The target is DNA ligase: MGKMLEKYQEKRKFEATTEPSGEKGKSPAGNIFVIQKHDASSLHYDFRLRIGDVLKSWAVPKGPSTDPSQKRLAVPTEDHPLQYADFEGIIPEGEYGAGTVMVWDTGKFRNIGEKGLEDSYKEGKIKVWLEGKKLGGGYSLVKTGKNWLLIKMDDEKADARRNPTSTEPLSVKSSRSLKEIKQESKG

The starting binder is a 64-residue minibinder: MDFFEGYAKMTPEQKREAIRGFIENVKDPAAKELFKRYSDEQLAAMFDDLAEQYAEIMDYLKGQ

In silico complex, binder last:
């Protein structure tokens, strides 16, 4: 646990934030994904997949697309504890990642790649079927150098007419906007 | 060295060569083959957009 989350824990002061440390709490079961909308100094989405006992994580500045023609940059970030999948709230100014965090989408996923998830991650080609509240269907994460691309696969859930990051802005956990989360978390 | 560092300042010919190198580094052979089917103009537009995405997030990540 500690070694798996060393970078996550080193970057944070848990007395200053409500983010989980990963040392306590129950771990969610099964293959879960979460996409968190992070209103920091640069608005982005964090795409996270359970692989092993951590959330493998990518910062996706434009967020996921439902259009297979749209390639989304996915910059790998430190592993997160599984309990982070439920985190919604404020990270205070002065702390790593300061800003407001929303659970934008979440659900289960199935591995649809040729190999197990750990091998797929090491090889830089992950293919999953998402069963979220906003997103569904096949998504490919493809490593290219240090960064990855997040690509909607051309299946029955592909839809170039949808723009969910714009049309579905509310938390799937609390039905709140980023503004409401910020206001209500401050008290 | 990250691919997109300096990309925006490249000439069109330099960008075309850099894009070819990028595609050769794609780990998934199926994805690599799909990239090869785009025209040079489609690739240039796609990679300009990726470079914008990179610029938007990397200032943030480096400042953390």
């Amino acid at each position: 646990m500690g070694k798996m989350l060393e970078k996550y824990q080193e970057k944070r002061k848990f007395e200053a934030t409500t983010e989980p440390s990963g040392e306590k709490g129950k771990s969610p079961a099964g293959n879960i994904f979460v996409i968190q909308k992070h209103d920091a100094s640069s608005l982005h989405y964090d795409f996270r997949l359970r692989i092993g006992d951590v959330l493998k994580s990518w910062a996706v500045p434009k967020g996921p697309s439902t259009d297979p023609s749209q390639k989304r940059l996915a910059v790998p970030t430190e592993d997160h504890p599984l309990q982070y999948a439920d985190f919604e709230g404020i990270i205070p100014e002065g702390e790593y990642g300061a800003g407001t965090v929303m659970v934008w989408d979440t659900g289960k996923f199935r591995n649809i790649g040729e190999k197990g998830l750990e091998d797929s991650y090491k090889e830089g080609k992950i293919k999953v079927w998402l069963e979220g509240k906003k997103l569904g269907g096949g998504y490919s994460l493809v490593k290219t150098g240090k960064n990855w691309l997040l690509i909607k696969m051309d299946d029955e859930k592909a839809d170039a007419r949808r723009n969910p990051t714009s049309t579905e802005p509310l938390s799937v956990k609390s039905s709140r906007s980023l503004k409401e989360i910020k206001q209500e978390s401050k008290g | 060295m990250d691919f997109f560092e300096g990309y925006a300042k490249m000439t069109p010919e330099q960008k075309r060569e850099a894009i070819r190198g990028f595609i050769e580094n794609v780990k998934d052979p199926a994805a690599k083959e799909l990239f090869k089917r785009y025209s040079d103009e489609q690739l240039a537009a796609m990679f300009d957009d990726l470079a914008e995405q990179y610029a938007e997030i990397m200032d943030y990540l480096k400042g953390q």

All structures and binding effects described here are computed predictions, and none has been measured.

## Design 1

The binder's Phe22, in helix 1, rests against target Thr144 and Leu149, while its Met46, in helix 3, touches target Lys71. What does Phe22→Trp/Met46→Ile do?

The predicted effect is positive, and this becomes the running best. Both positions keep their partners, and Trp22 adds a hydrogen bond to Thr144. A larger ring that can also donate a hydrogen bond may suit this partly polar patch, though Ile46 could share the credit.

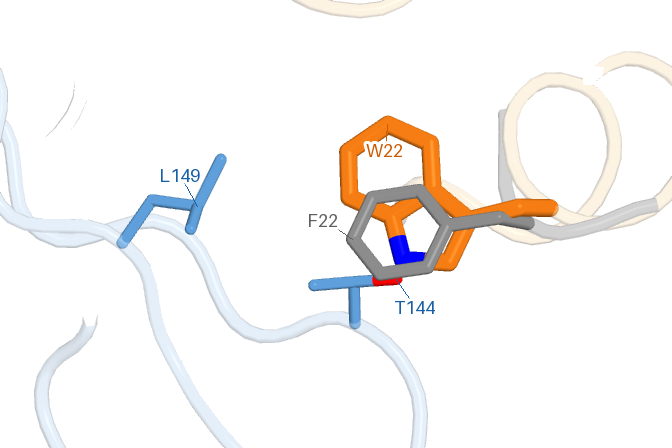
Phe22→Trp beside target Thr144 and Leu149, with the old side chain gray, the new one orange and target residues blue. Only one of the repeated predictions is pictured each time, with dashes for its possible hydrogen bonds; only those that persist from model to model count as bonds in the text.

## Design 2

Phe35, in helix 2, and Leu50, in helix 3, both contact target Lys71 and Leu149, and Leu50 also reaches target Leu73. How does Phe35→Leu/Leu50→Trp fare?

It brings a large predicted loss. Leu35 only grazes Leu149, and although Trp50 keeps the old contacts, binder Tyr38 and Ile46 lose Lys71. Shrinking one side chain while enlarging the other probably spoils a close hydrophobic fit.

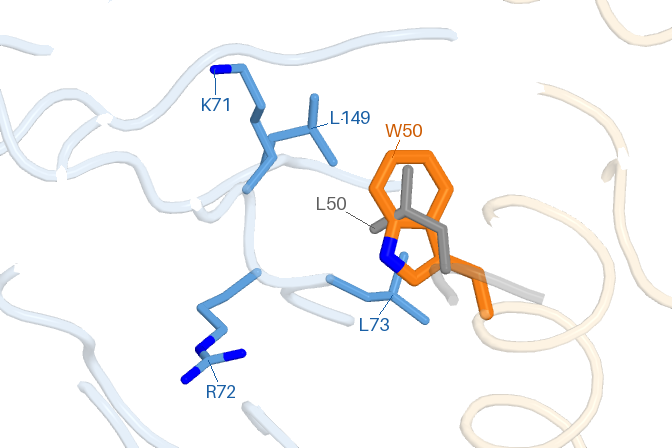
Leu50→Trp among target Lys71, Leu73 and Leu149.

## Design 3

Loop residue Tyr38 hydrogen-bonds to target Lys71, and Tyr60, in helix 3, lies against target Ala40, Ser42 and His44. What follows from Tyr38→His/Tyr60→Gln?

The design comes out far behind in the prediction. His38 makes no lasting contact, while Gln60 hydrogen-bonds to Ser42 and His44. Those bonds may be poor compensation for the surface an aromatic ring covers.

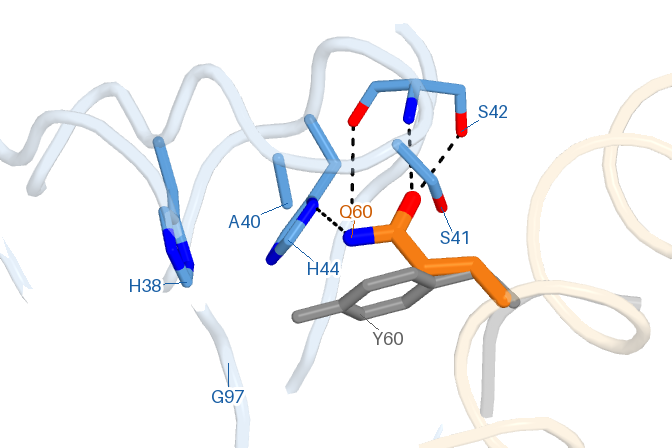
Tyr60→Gln near target Ala40, Ser42 and His44.

## Design 4

In helix 3, Asp49 forms a salt bridge with target Lys62, and Ile57 sits against target His44, Ala59 and Pro61. How does Asp49→Glu/Ile57→Leu compare?

The pair is predicted to be harmful. Glu49 keeps the salt bridge, and Leu57 keeps its neighbors and adds target Val75, so the contacts do not explain the loss.

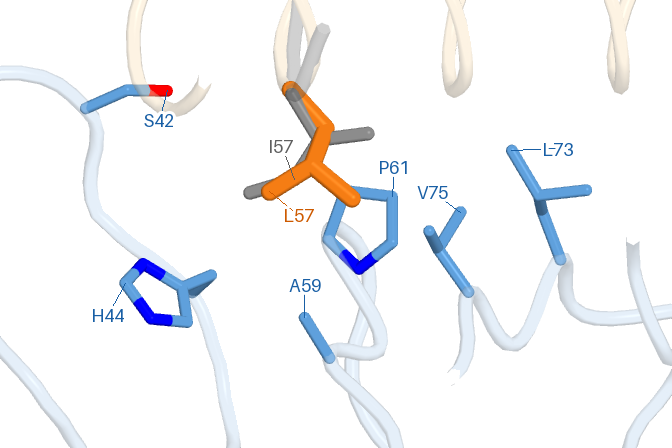
Ile57→Leu beside target His44, Ala59, Pro61 and Val75.

## Design 5

Leu50 meets target Lys71, Leu73 and Leu149, and Tyr54, a helical turn away, also leans on Leu73. What happens with Leu50→Gln/Tyr54→Gln?

The predicted effect is strongly negative, and the binder can no longer be placed reliably. Polar amides are probably poor cover for the target's leucines.

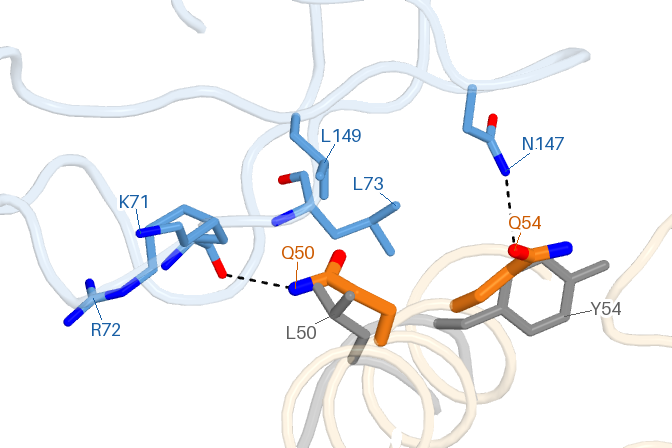
Leu50→Gln/Tyr54→Gln near target Lys71, Leu73 and Leu149.

## Design 6

Loop residue Lys27 lies along target Lys143, and Leu61, in helix 3, touches target Val75. What does Lys27→Met/Leu61→Glu change?

It gives a predicted loss. Met27 merely brushes target Thr144, Glu61 hardly reaches Val75, and binder Asp28 loses its salt bridge to target Lys127. Either the rearranged loop or the charge beside a valine could be responsible.

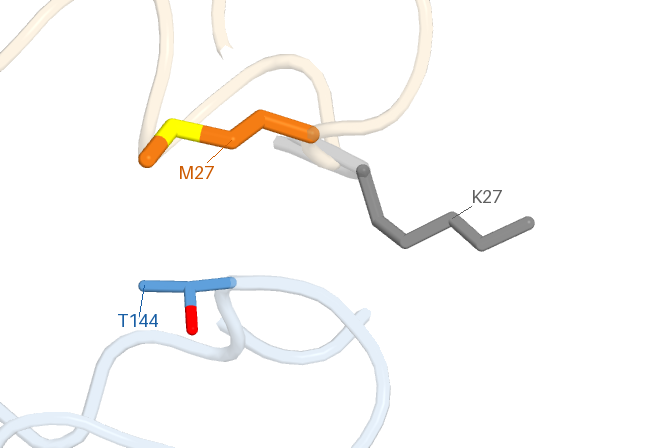
Lys27→Met near target Thr144, with the old binder laid onto the new pose.

## Design 7

Asp49 pairs with target Lys62. Gln53, also in helix 3, contacts target Pro61, Lys62 and Leu73 and hydrogen-bonds to the backbone of target Lys71 and Leu73. What comes of Asp49→Glu/Gln53→Trp?

This is predicted to be highly damaging, and no dependable binding arrangement emerges. Glu49 still allowed one in design 4, so suspicion falls on the bulky Trp53, which cannot both donate and accept hydrogen bonds as an amide does.

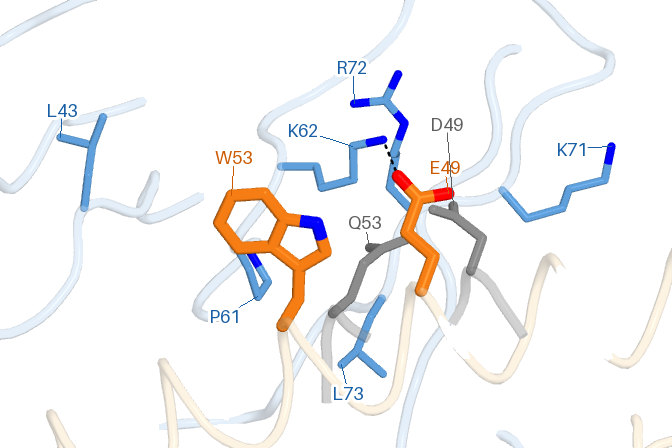
Asp49→Glu/Gln53→Trp near target Pro61, Lys62, Lys71 and Leu73.

## Design 8

Lys27 touches target Lys143, and Tyr54 touches target Leu73. Where does Lys27→Asp/Tyr54→Trp land?

It is predicted to be tolerated, about level with the running best, which stays unchanged. Asp27 has no stable partner and binder Asp28 loses target Val142, but Trp54 still covers Leu73. Position 54 seems to accept another large ring, though opposing effects could be cancelling.

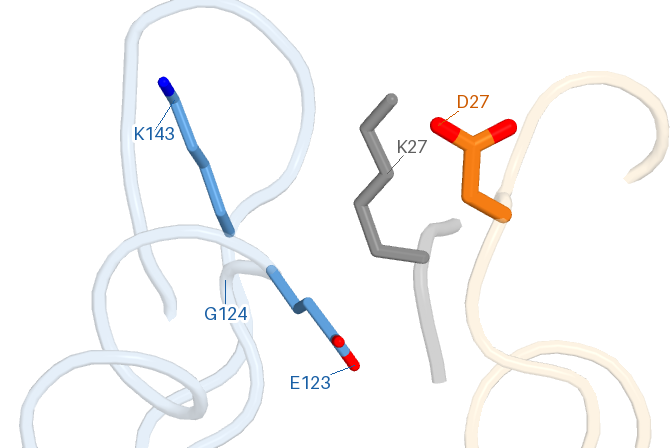
Lys27→Asp near target Glu123, Gly124 and Lys143.

## Design 9

With Lys27 against target Lys143 and Leu50 among target Lys71, Leu73 and Leu149, what is the effect of Lys27→Arg/Leu50→Phe?

The predicted loss is large. Arg27 makes a backbone hydrogen bond with Lys143 but brings like charges close together. Phe50 misses Leu73, and binder Phe35, Tyr38 and Ile46 stop resting on Lys71. As in design 2, a ring at position 50 may crowd its neighbors.

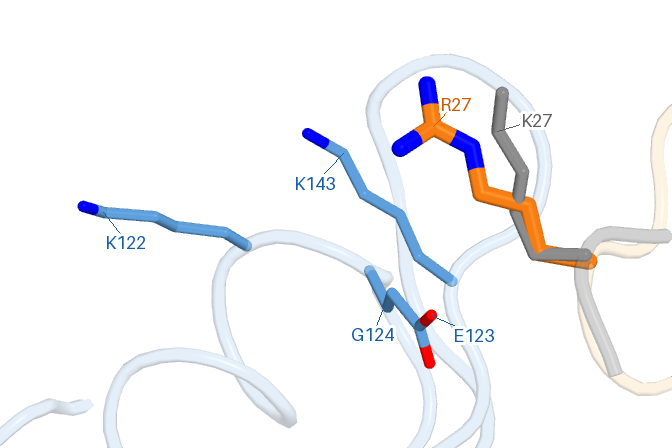
Lys27→Arg near target Glu123, Gly124 and Lys143.

## Design 10

Phe35 contacts target Lys71 and Leu149, while the terminal Gln64 touches target Tyr96 and hydrogen-bonds to the backbone of target Gly97. How does Phe35→Leu/Gln64→Glu do?

It falls far behind in the prediction. Leu35 only skims Lys71, and Glu64, which lacks the amide's hydrogen-bond donor, holds no lasting contact. Both designs carrying Leu35 fare badly, suggesting that the ring matters, although neither isolates it.

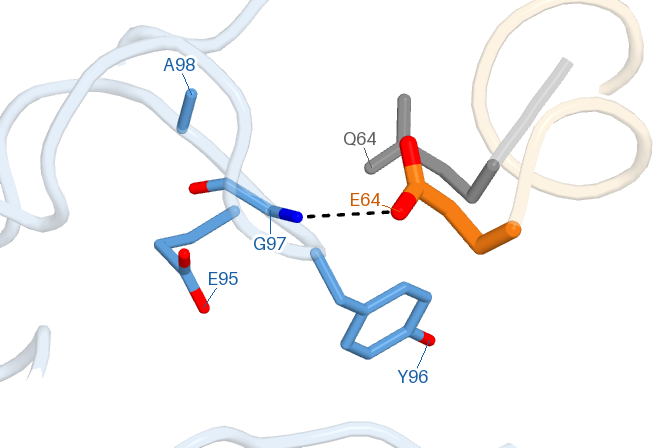
Gln64→Glu near target Tyr96 and Gly97.

## Design 11

Phe3 and Ala8, in the binder's N-terminal loop, have no stable contact with the target. What does Phe3→Tyr/Ala8→Lys do?

The pair is predicted to be helpful and becomes the running best. Tyr3 settles against target Gly145, while Lys8 stays unengaged. Binder Met1 gains a backbone hydrogen bond with target Lys146, and binder Trp22 and Val26 make new contacts with target Thr144. A better grip on this stretch of the target may outweigh the links lost from binder Asp2 to target Asn147 and from binder Tyr38 to target Lys71.

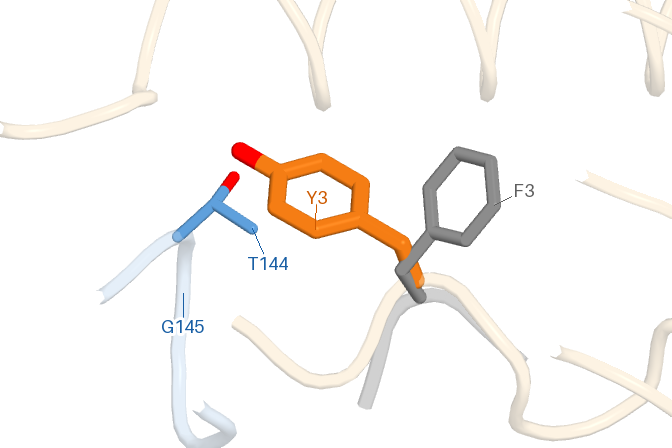
Phe3→Tyr beside target Thr144 and Gly145.

## Design 12

Gln53 hydrogen-bonds to the target backbone at Lys71 and Leu73, and Tyr60 covers target Ala40, Ser42 and His44. What results from Gln53→Trp/Tyr60→Leu?

The predicted effect is strongly negative, with the binder's placement left uncertain. This echoes design 7 and again points toward Trp53, though losing the ring at position 60 may contribute.

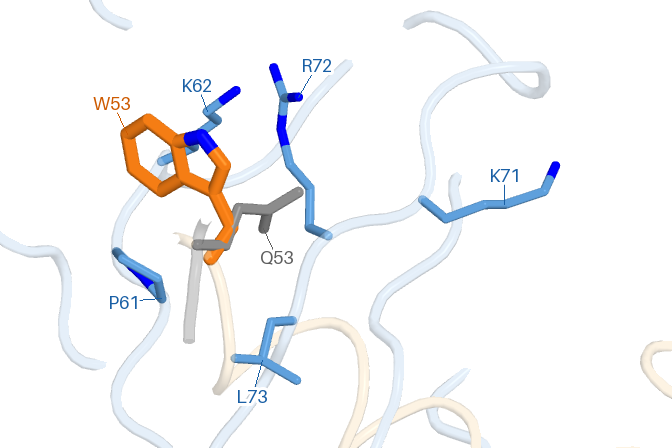
Gln53→Trp near target Lys62, Lys71 and Leu73, with the variant laid onto the earlier design's pose.

## Design 13

Leu50 sits among target Lys71, Leu73 and Leu149, while Met58, further along helix 3, grazes target Val75. How does Leu50→Ala/Met58→Glu turn out?

It is predicted to be very harmful. Ala50 scarcely reaches Leu73, and Glu58 finds no partner. Alanine probably leaves a gap. Larger, smaller and polar replacements for Leu50 have all accompanied large predicted losses, always alongside another mutation.

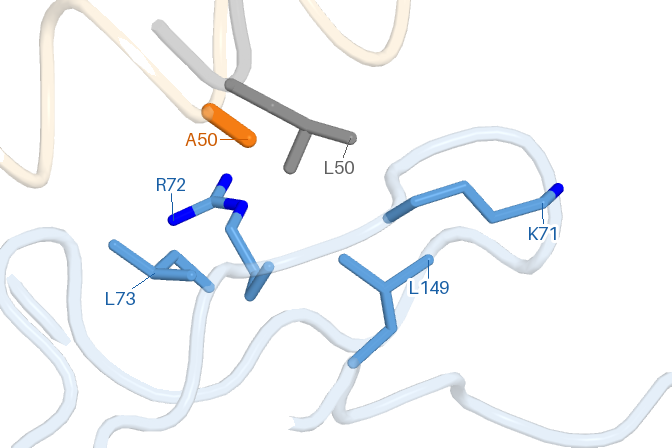
Leu50→Ala among target Lys71, Leu73 and Leu149.

## Design 14

In the running best, Lys27 touches target Gly124 and makes a backbone hydrogen bond with target Lys143. Its loop neighbor Asp28 contacts target Lys125 and Val142 and forms a salt bridge with target Lys127. What about Lys27→Arg/Asp28→Ser?

The outcome is a predicted loss. Neither new residue keeps a steady hold on the target. Removing a negative charge from beside this lysine-rich surface plausibly releases the loop.

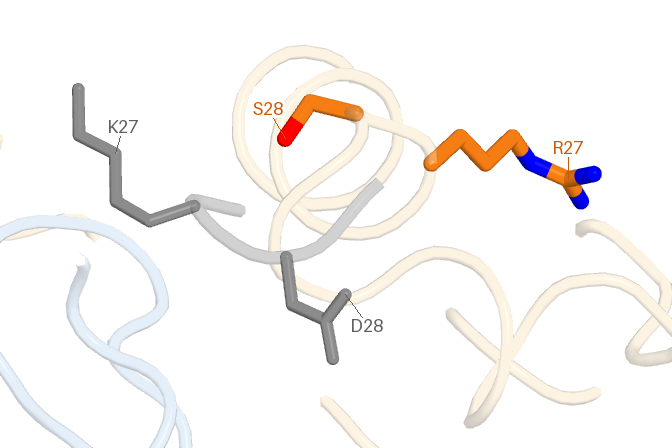
Lys27→Arg/Asp28→Ser, with the old binder laid onto the new pose and no target residue close enough to be drawn.

## Design 15

In the same loop, Val26 rests on target Thr144, and Lys27 contacts target Gly124 and Lys143. What does Val26→Asp/Lys27→Leu bring?

The design comes out behind in the prediction. Asp26 disengages, Leu27 takes over Thr144, and binder Asp28 gains a salt bridge to Lys143. However, binder Met1 and Tyr3 lose their hold on target Lys146 and Gly145, which may cost more than the new bridge provides.

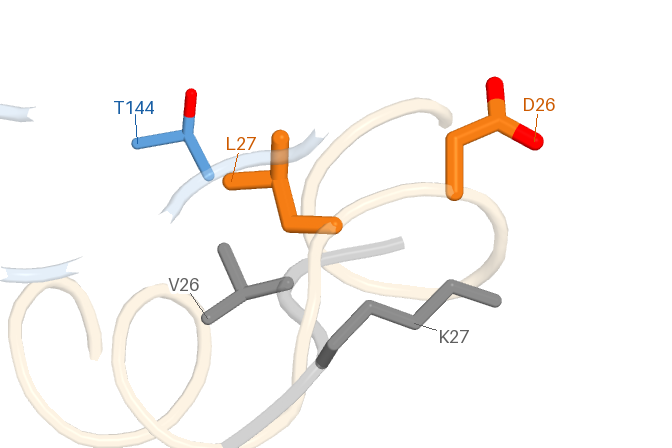
Val26→Asp/Lys27→Leu near target Thr144, with the old binder laid onto the new pose.

## Design 16

Near the N-terminus, Asp2 brushes target Lys146 and Asn147, and Phe4 brushes target Leu73 and Asn147. What is the result of Asp2→Pro/Phe4→Ile?

A large predicted loss follows. Neither new residue engages, and binder Met1, Tyr3 and Trp22 all lose contacts along target Thr144 to Lys146. Proline restricts the backbone, so it may misdirect this segment, and the missing ring could matter too.

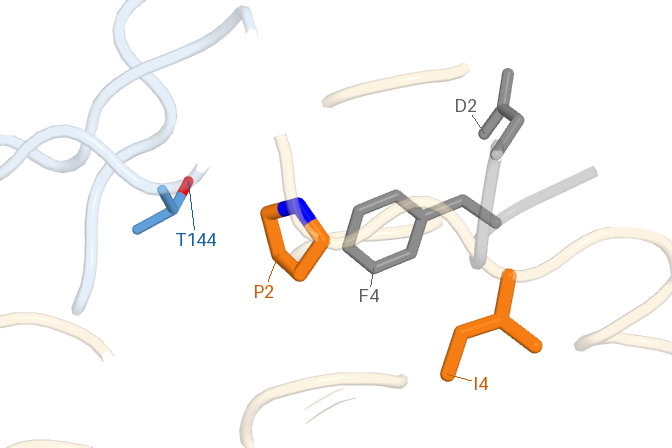
Asp2→Pro/Phe4→Ile near target Thr144, with the old binder laid onto the new pose.

## Design 17

Tyr3 lies against target Gly145, and Tyr54 against target Leu73. How does Tyr3→Leu/Tyr54→Val compare?

It is predicted to be highly damaging. Val54 still touches Leu73, but Leu3 loses Gly145, and neighboring backbone hydrogen bonds to target Thr144 and Lys146 disappear. A flat ring may suit the exposed backbone of glycine, and valine is both smaller than tyrosine and less favorable in a helix.

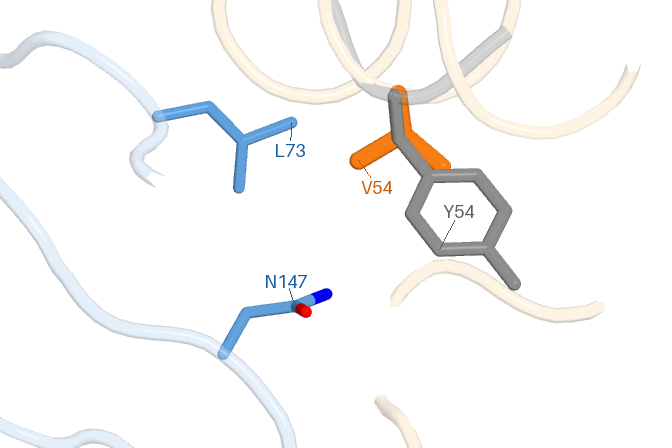
Tyr54→Val beside target Leu73 and Asn147.

## Design 18

Trp22 contacts target Thr144 and Leu149, while Glu56, in helix 3, has a backbone-mediated hydrogen bond with target Ser42. What happens with Trp22→Arg/Glu56→Asp?

The design ends up far behind in the prediction. Asp56 keeps its bond, but Arg22 makes no lasting contact, and binder Met1, Tyr3 and Val26 let go of the target. Replacing a broad hydrophobic ring with a charged, flexible chain is the likelier cause.

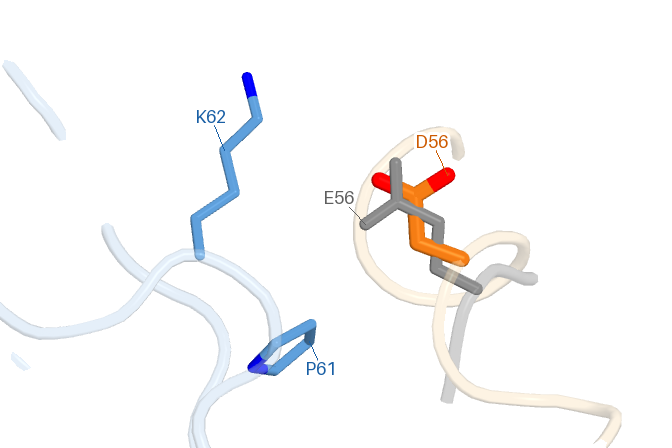
Glu56→Asp near target Pro61 and Lys62.

## What this target wants

The overall best is design 11, which carries Phe3→Tyr/Ala8→Lys/Phe22→Trp/Met46→Ile. It has a confidently modelled interface and a large predicted gain over the start.

Its sequence is: MDYFEGYKKMTPEQKREAIRGWIENVKDPAAKELFKRYSDEQLAAIFDDLAEQYAEIMDYLKGQ

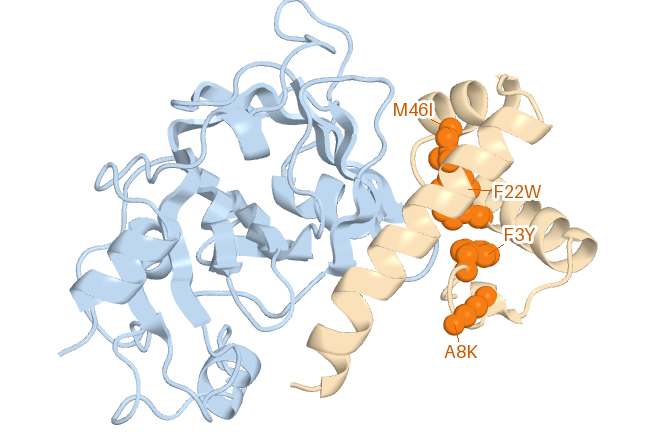
The final complex, with the target pale blue, the binder pale orange and side chains that differ from the start as orange spheres.

Because the mutations came in pairs, preferences at single positions are inferences. The predictions favor a closely fitted hydrophobic center, with binder Phe35, Leu50 and a large ring at position 54 covering target Lys71, Leu73 and Leu149. Beside it, they favor the amide of binder Gln53 for bonding to the target backbone. Along target Thr144 to Lys146, they favor binder Tyr3, Trp22 and Val26, with the N-terminal backbone free to form its hydrogen bond.

At the edges, the predictions favor keeping the binder's aspartates at 28 and 49 opposite target Lys127 and Lys62, hydrophobic side chains at 57 and 61, a ring at 60 and an amide at 64. They argue against resizing Leu50, shrinking Phe35, adding bulk at 53, placing proline at 2, or trading hydrophobic contacts for polar or charged side chains.